Designing a minibinder against the phosphocarrier protein HPr

Our target was HPr from Psittacicella, a small protein that relays phosphoryl groups in bacterial sugar uptake. The site was a largely helical face of it, bordered by loops and part of a strand.

The target sequence was: MTVSKDLIITAPHGIHMRPATAFAKAAKEFESKVTITAAGETVSAKSPVKIISLNLAKDTAITLTCDGADEEKALETLSALINTLE

We began with this helical minibinder of 69 residues: SLARQVDEAGAAVRSPEDRAFHGQPFDEMRELARRADAEPGAERERRLVRRLLRQLREIVREERAREAQ

This is the structural model for those sequences.
């Protein structure tokens, strides 16, 4: 069982090292597997380097997916978080 | 070498806040750079390491600018 949400990156400078690190740290607090998919590529959201490798510029569409015991809490928390980082 | 550049850029981070914050990205950068240095055909990995180095160096520049005020 998994849950997913489609989002648009609104960070003016995209998801670079500072926001990627903050997001990955937040994702690590959840038991669920957390992934980001962009342009057909899926990576673990618990690795800042892998997030940065997706090159998530402003206005990029992503799918955030959570799969685990706390998947709904993870999706709710992380989807709200990603648009507040910079 | 890219691995050496990653070590030098990471060592230039002075702020305790930035050091604590960037521990995981730095470790991952170092490993990626080692692979990129070792593999002649690792052009995508080298591009990623260079992008990461630019971002890390920008963090250092911002830190220095705040210190110089």
């Amino acid at each position: 069982m998994t849950v997913s949400k489609d989002l648009i990156i609104t960070a003016p400078h995209g998801i670079h090292m500072r926001p990627a690190t903050a997001f990955a740290k937040a994702a690590k607090e959840f038991e669920s597997k957390v992934t980001i998919t962009a342009a057909g590529e899926t990576v673990s959201a618990k690795s800042p380097v892998k997030i940065i490798s997706l090159n998530l510029a402003k206005d990029t569409a992503i799918t955030l997916t959570c799969d685990g015991a706390d998947e709904e809490k993870a999706l709710e928390t992380l989807s709200a978080l990603i648009n507040t980082l910079e | 070498s890219l691995a050496r550049q990653v070590d030098e850029a990471g060592a230039a981070v002075r702020s305790p806040e930035d050091r604590a914050f960037h521990g995981q990205p730095f470790d991952e950068m170092r490993e990626l750079a080692r692979r990129a240095d070792a593999e002649p055909g690792a052009e995508r990995e080298r591009r990623l390491v260079r992008r990461l180095l630019r971002q890390l160096r920008e963090i250092v520049r911002e830190e220095r600018a705040r210190e110089a005020q």

On the target, the site took in a helical stretch from Met17 to Lys28 and another from Pro48 to Ser53, along with His16, Lys46, Ser47 and Asn55 in loops and Glu41 in a strand. The binder faced it with its second and third helices. All the structures and binding effects here were predicted by computation, and none was measured. Each candidate was a substitution in the current lead, meaning the best binder up to that point, and was compared with that lead.

We started with Arg51Ala, and predicted binding weakened. In the starting design, Arg51 had reached from the binder's third helix to form a hydrogen bond with the backbone of target Ile52 and to pack against target Asn55. Alanine had neither the length nor the polar tip for that job. The variant could not be placed on the target with confidence, so the cause remained an inference, and we kept the starting design.

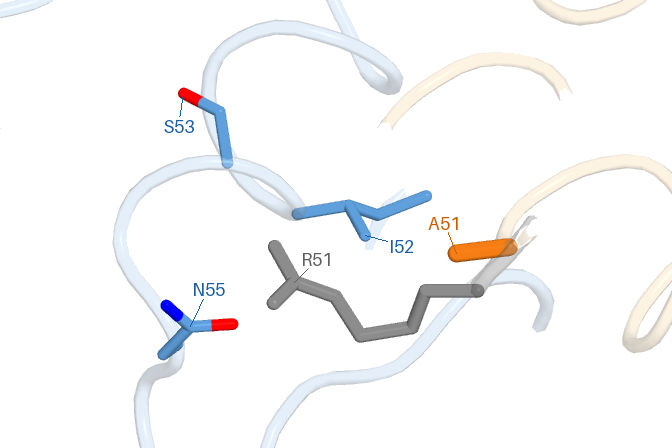
Arg51Ala is shown near target Ile52, Ser53 and Asn55, with the old side chain in gray, the new one in orange and the target's residues in blue. Dashes in these pictures mark polar contacts in a single prediction; the text follows the consensus of the predictions, so the two can differ.

With Leu56Pro in place, the binder was predicted to bind far worse. Leu56, also in the third helix, had rested against target Met17, and the variant gave no reliable model of the complex. Proline lacks the backbone amide hydrogen that a helix uses for its internal bonding, so the substitution may have distorted the helix as well as removing a hydrophobic contact.

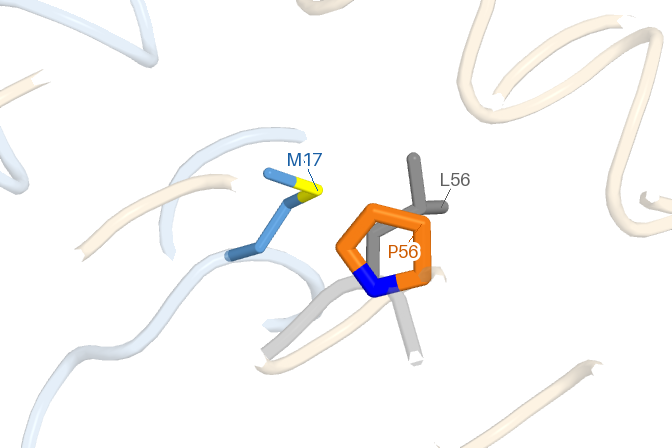
Leu56Pro is shown beside target Met17.

Computed binding strength for the Glu28Arg variant was far lower than for the current lead. Glu28, in the binder's second helix, had made hydrogen bonds to target Ser47 and the backbone of Val49, while also packing on Val49. A carboxylate accepts hydrogen bonds, whereas arginine donates them and carries the opposite charge. That mismatch was a likely cause, although the variant's position on the target was too uncertain to inspect.

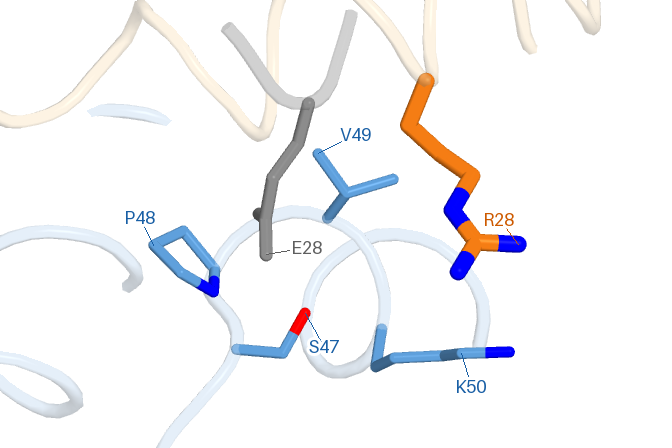
Glu28Arg is shown with target Ser47, Pro48, Val49 and Lys50.

For Leu52Arg, the prediction was sharply weakened binding. The binder's Leu52 had sat among target Met17, Val49 and Ile52, a thoroughly hydrophobic neighborhood. Burying a charge there would mean stripping away its water with little to compensate. This probably explained the loss, though again no trustworthy bound arrangement emerged.

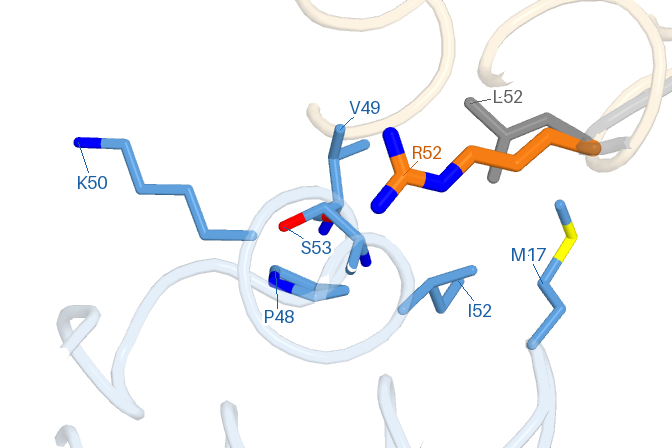
Leu52Arg, laid onto the earlier design's pose, is shown with target Met17, Val49, Ile52 and their neighbors.

Carrying Leu48Tyr, the binder was expected to hold the target much less well. Leu48 had packed against target Ser53 from the third helix. Tyrosine is longer and more rigid, and its ring may not have fitted where leucine did. With no dependable placement of the variant, that was only a suggestion, and the starting design remained the current lead.

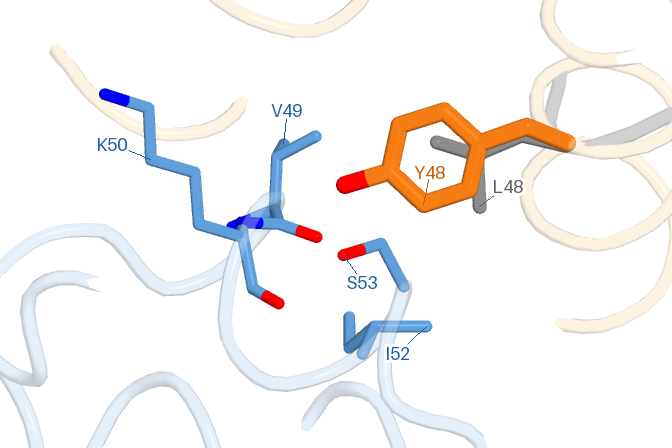
Leu48Tyr, laid onto the earlier design's pose, is shown with target Val49, Lys50, Ile52 and Ser53.

Predicted binding strength for the Pro25Ala variant was far higher. Pro25, in the binder's second helix, had packed on target Thr21 and Pro48, and alanine kept only the contact with Pro48. Nearby, binder His22 gained packing against target Arg18, while binder Ile59 lost its own contact with that residue. Those exchanges hardly explained so large a gain. More plausibly, alanine, which suits helices well, relieved the strain of a proline and let the helix settle against the target. This candidate became the current lead.

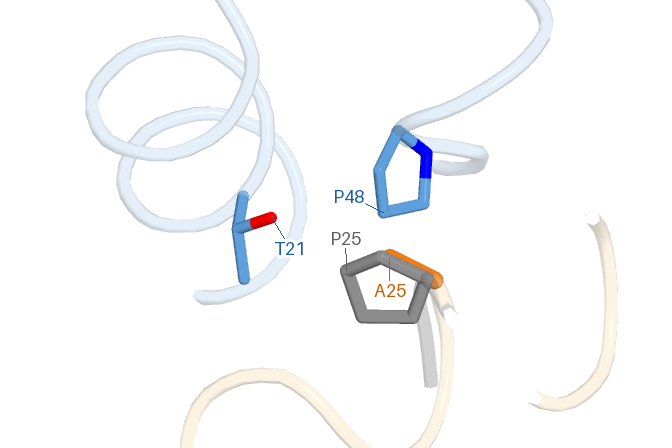
Pro25Ala is shown with target Thr21 and Pro48.

Next came Arg51Ser, which weakened binding in the prediction. Arginine's hydrogen bond to the backbone of target Ile52 and its packing on Asn55 disappeared, and serine made no consistent contact. Elsewhere, binder Arg44 gained a salt bridge to target Glu41, and binder Leu56 came away from target Met17. Alanine and serine had now both fallen short at position 51, suggesting that it needed reach, and that a small polar group was not enough.

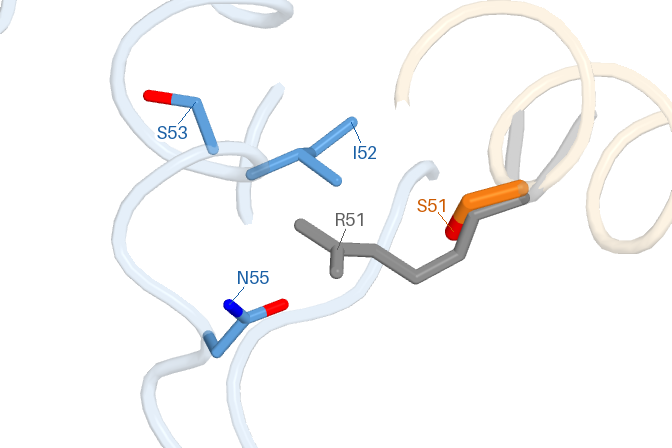
Arg51Ser is shown with target Ile52, Ser53 and Asn55.

With Gln55Val, the modelled binder bound far worse. Gln55 had packed on target His16 and Met17 and formed a hydrogen bond to the Met17 backbone. Valine retained only the packing on Met17, and binder Leu52 lost its contact with that methionine. Binder Arg51 traded packing on target Asn55 for a hydrogen bond to it, and the bridge from binder Arg44 to target Glu41 appeared again. Glutamine's length and amide seemed hard to replace with a short, branched hydrocarbon, which is also less comfortable in a helix.

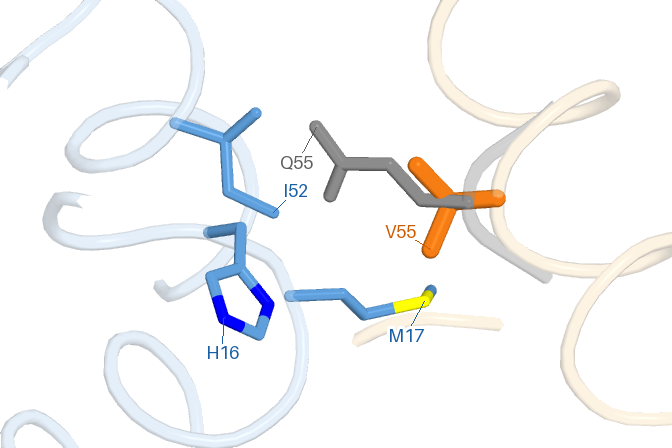
Gln55Val is shown with target His16, Met17 and Ile52.

The Leu32Arg variant came out far below the current lead in computed binding strength. Leu32, in the second helix, had only grazed target Val49. Arginine packed against it properly, and binder His22 gained a hydrogen bond to target Thr21, so the contacts did not account for the loss. Perhaps the new charge sat badly beside hydrophobic Val49 and positive Lys50 on the target, or perhaps leucine had been helping to hold the binder's helices together.

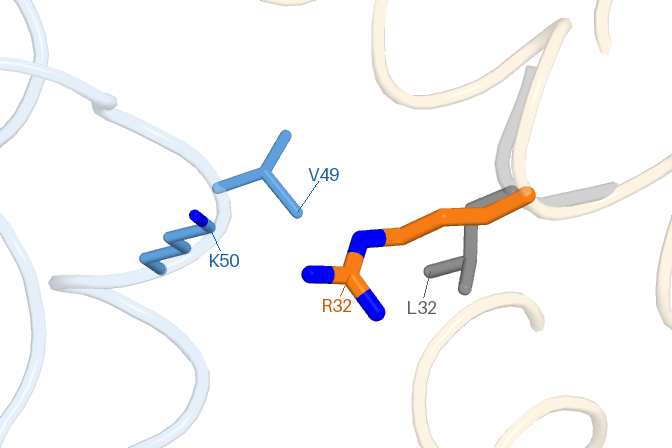
Leu32Arg is shown with target Val49 and Lys50.

His22Phe improved the predicted binding. His22 had packed on target Met17 and Arg18, and phenylalanine kept that packing while extending it to Thr21. A slightly larger, nonpolar ring was a reasonable match for the methionine, the hydrocarbon stem of the arginine and the methyl group of the threonine. We carried it forward, so the current lead now held Pro25Ala + His22Phe.

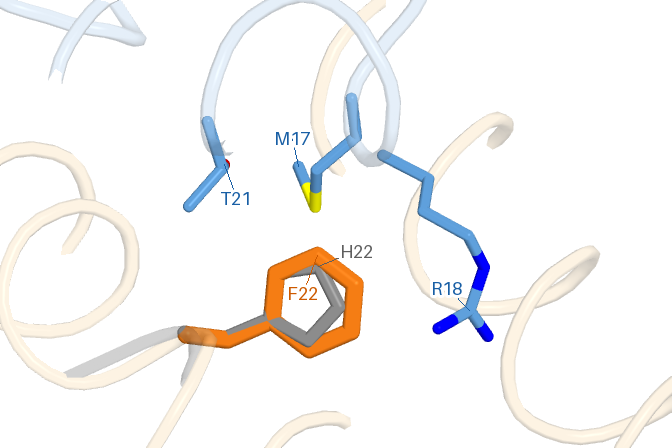
His22Phe is shown with target Met17, Arg18 and Thr21.

With Ala11Gly in place, the binder was expected to bind about as well as before. This position lay in the binder's first helix, and neither residue made lasting contact with the target. Glycine tends to loosen a helix, but no cost was apparent here. The current lead kept its alanine.

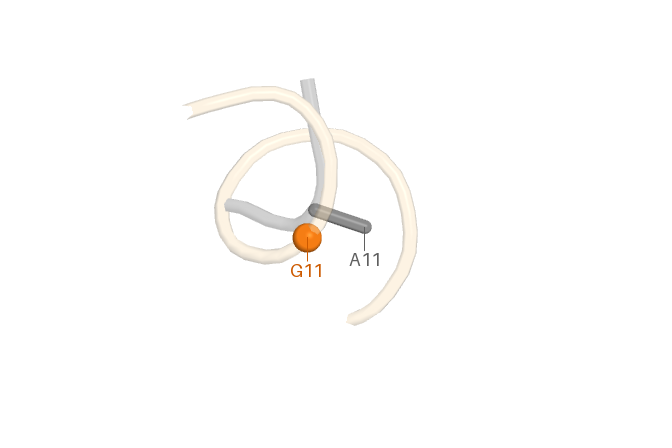
Ala11Gly is shown with no target residue close enough to be drawn.

Modelled binding strength for the Glu28Ile variant was much lower. Isoleucine still packed on target Val49, but it lost glutamate's packing on Ser47 and the hydrogen bonds to Ser47 and the Val49 backbone. Binder Gln24 also lost its hydrogen bond to the backbone of target Lys46 and its packing on Pro48. Taken with the arginine result, this suggested that the position needed a hydrogen-bond acceptor. An acidic group is a natural partner for exposed backbone amides at the start of a helix, which was where target Val49 lay.

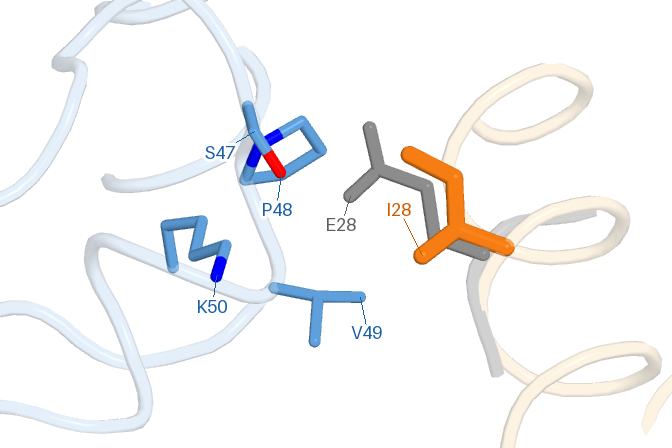
Glu28Ile is shown with target Ser47, Pro48, Val49 and Lys50.

Ala9Val left predicted binding essentially unchanged. Neither alanine nor valine at this first-helix position engaged the target steadily. Binder Met29 and Leu56 both lost their packing on target Met17 in this model, a reminder that individual contacts could come and go without shifting the overall assessment. We did not keep the substitution.

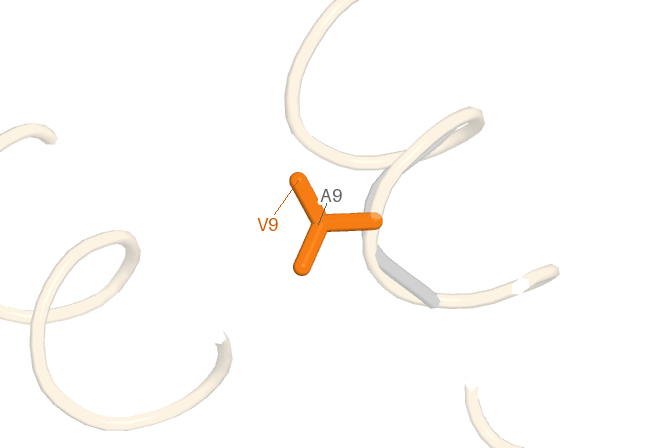
Ala9Val is shown with no target residue within drawing range.

Once Phe22Thr was introduced, the binder was computed to bind far worse. Where phenylalanine had covered target Met17, Arg18 and Thr21, threonine merely brushed Met17. The loss spread along the second helix: binder Phe21 no longer packed on target Lys25, and binder Gln24 lost its hydrogen bonds to target Lys28 and the Lys46 backbone. Across histidine, phenylalanine and threonine, the pattern suggested that a broad ring at position 22 helped seat this helix, with the nonpolar ring doing it best.

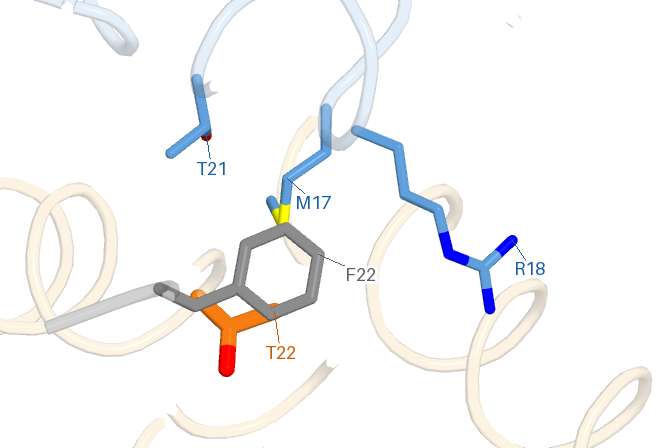
Phe22Thr is shown with target Met17, Arg18 and Thr21.

Expected binding strength for the Arg66Met variant was about level with the current lead. Arg66, near the end of the binder's third helix, had placed a positive charge close to target Arg18. Methionine removed that pairing of like charges but formed no stable contact of its own. Any repulsion was probably weak, perhaps screened by water, and Arg66 stayed.

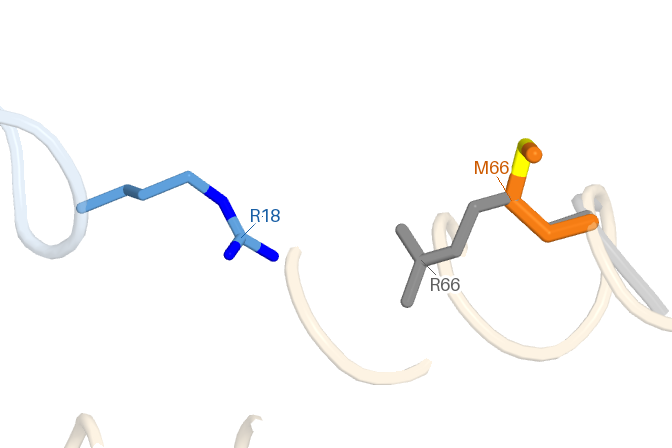
Arg66Met is shown with target Arg18.

For Met29Phe, the predicted effect was weaker binding. Both the old and the new side chain packed on target Met17 from the second helix, so the contacts alone gave no explanation. Flexible methionine may have adapted to the available space better than a rigid ring could. The current lead retained it.

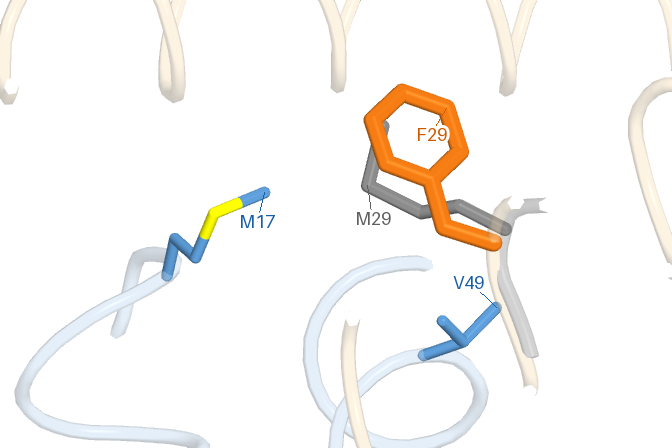
Met29Phe is shown with target Met17 and Val49.

With Gly10Ile, the binder was predicted to bind better. Neither residue made steady contact with the target from this spot in the first helix, so the gain had no direct explanation at the interface. Replacing a flexible glycine may have firmed up the helix or improved packing within the binder. This candidate became the current lead.

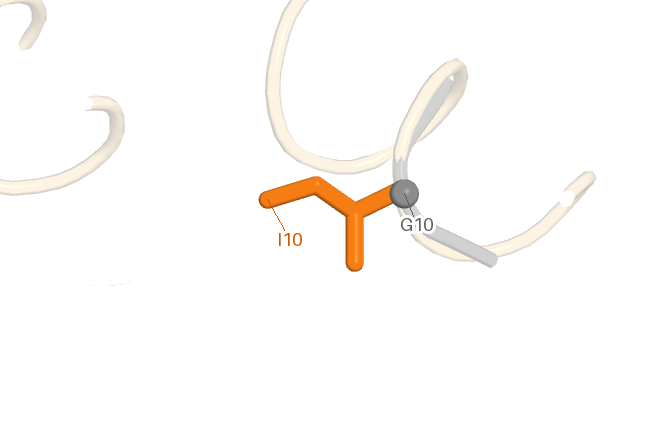
Gly10Ile is shown with no target residue near enough to be drawn.

That made Gly10Ile + His22Phe + Pro25Ala the best design overall. It was predicted to bind far better than the starting design, and its interface was modelled with confidence.

Its sequence was: SLARQVDEAIAAVRSPEDRAFFGQAFDEMRELARRADAEPGAERERRLVRRLLRQLREIVREERAREAQ

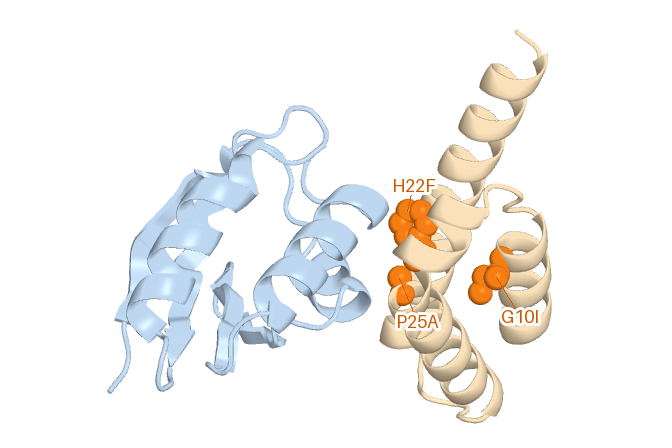
The whole final complex is shown with the target in pale blue, the binder in pale orange and the side chains that differ from the start as orange spheres.

So what did this target want from a binder? The predictions favored a hydrophobic center around target Met17, Val49 and Ile52. On the binder, that meant a nonpolar aromatic ring at position 22, flexible methionine at 29 and leucine at 52, with Leu56 and Ile59 also resting on Met17. They favored keeping the leucines at 32 and 48, and a small, helix-friendly alanine at 25 against target Pro48.

Around that center, the predictions favored polar side chains able to reach the target's backbone: acidic Glu28 for Ser47 and Val49, the amide of Gln55 for Met17, and long Arg51 for Ile52 and Ser53. The final model also had binder Phe21 lying along the target helix from Arg18 to Lys25, binder Gln24 bonded to target Lys28 and Lys46, and salt bridges from binder Asp18 to target Arg18 and from binder Arg44 to target Glu41. Those binder positions were never varied, so their importance went untested.

The predictions argued against proline at binder positions 25 and 56, arginine at 28, 32 or 52, bulky rings at 29 or 48, and shorter side chains at 22, 51 or 55. They also disfavored trading the acid at 28 for a hydrophobic group. They were indifferent to the substitutions tried at 9, 11 and 66, but preferred isoleucine to glycine at 10, which suggested that the binder's own structure mattered even where it did not touch the target.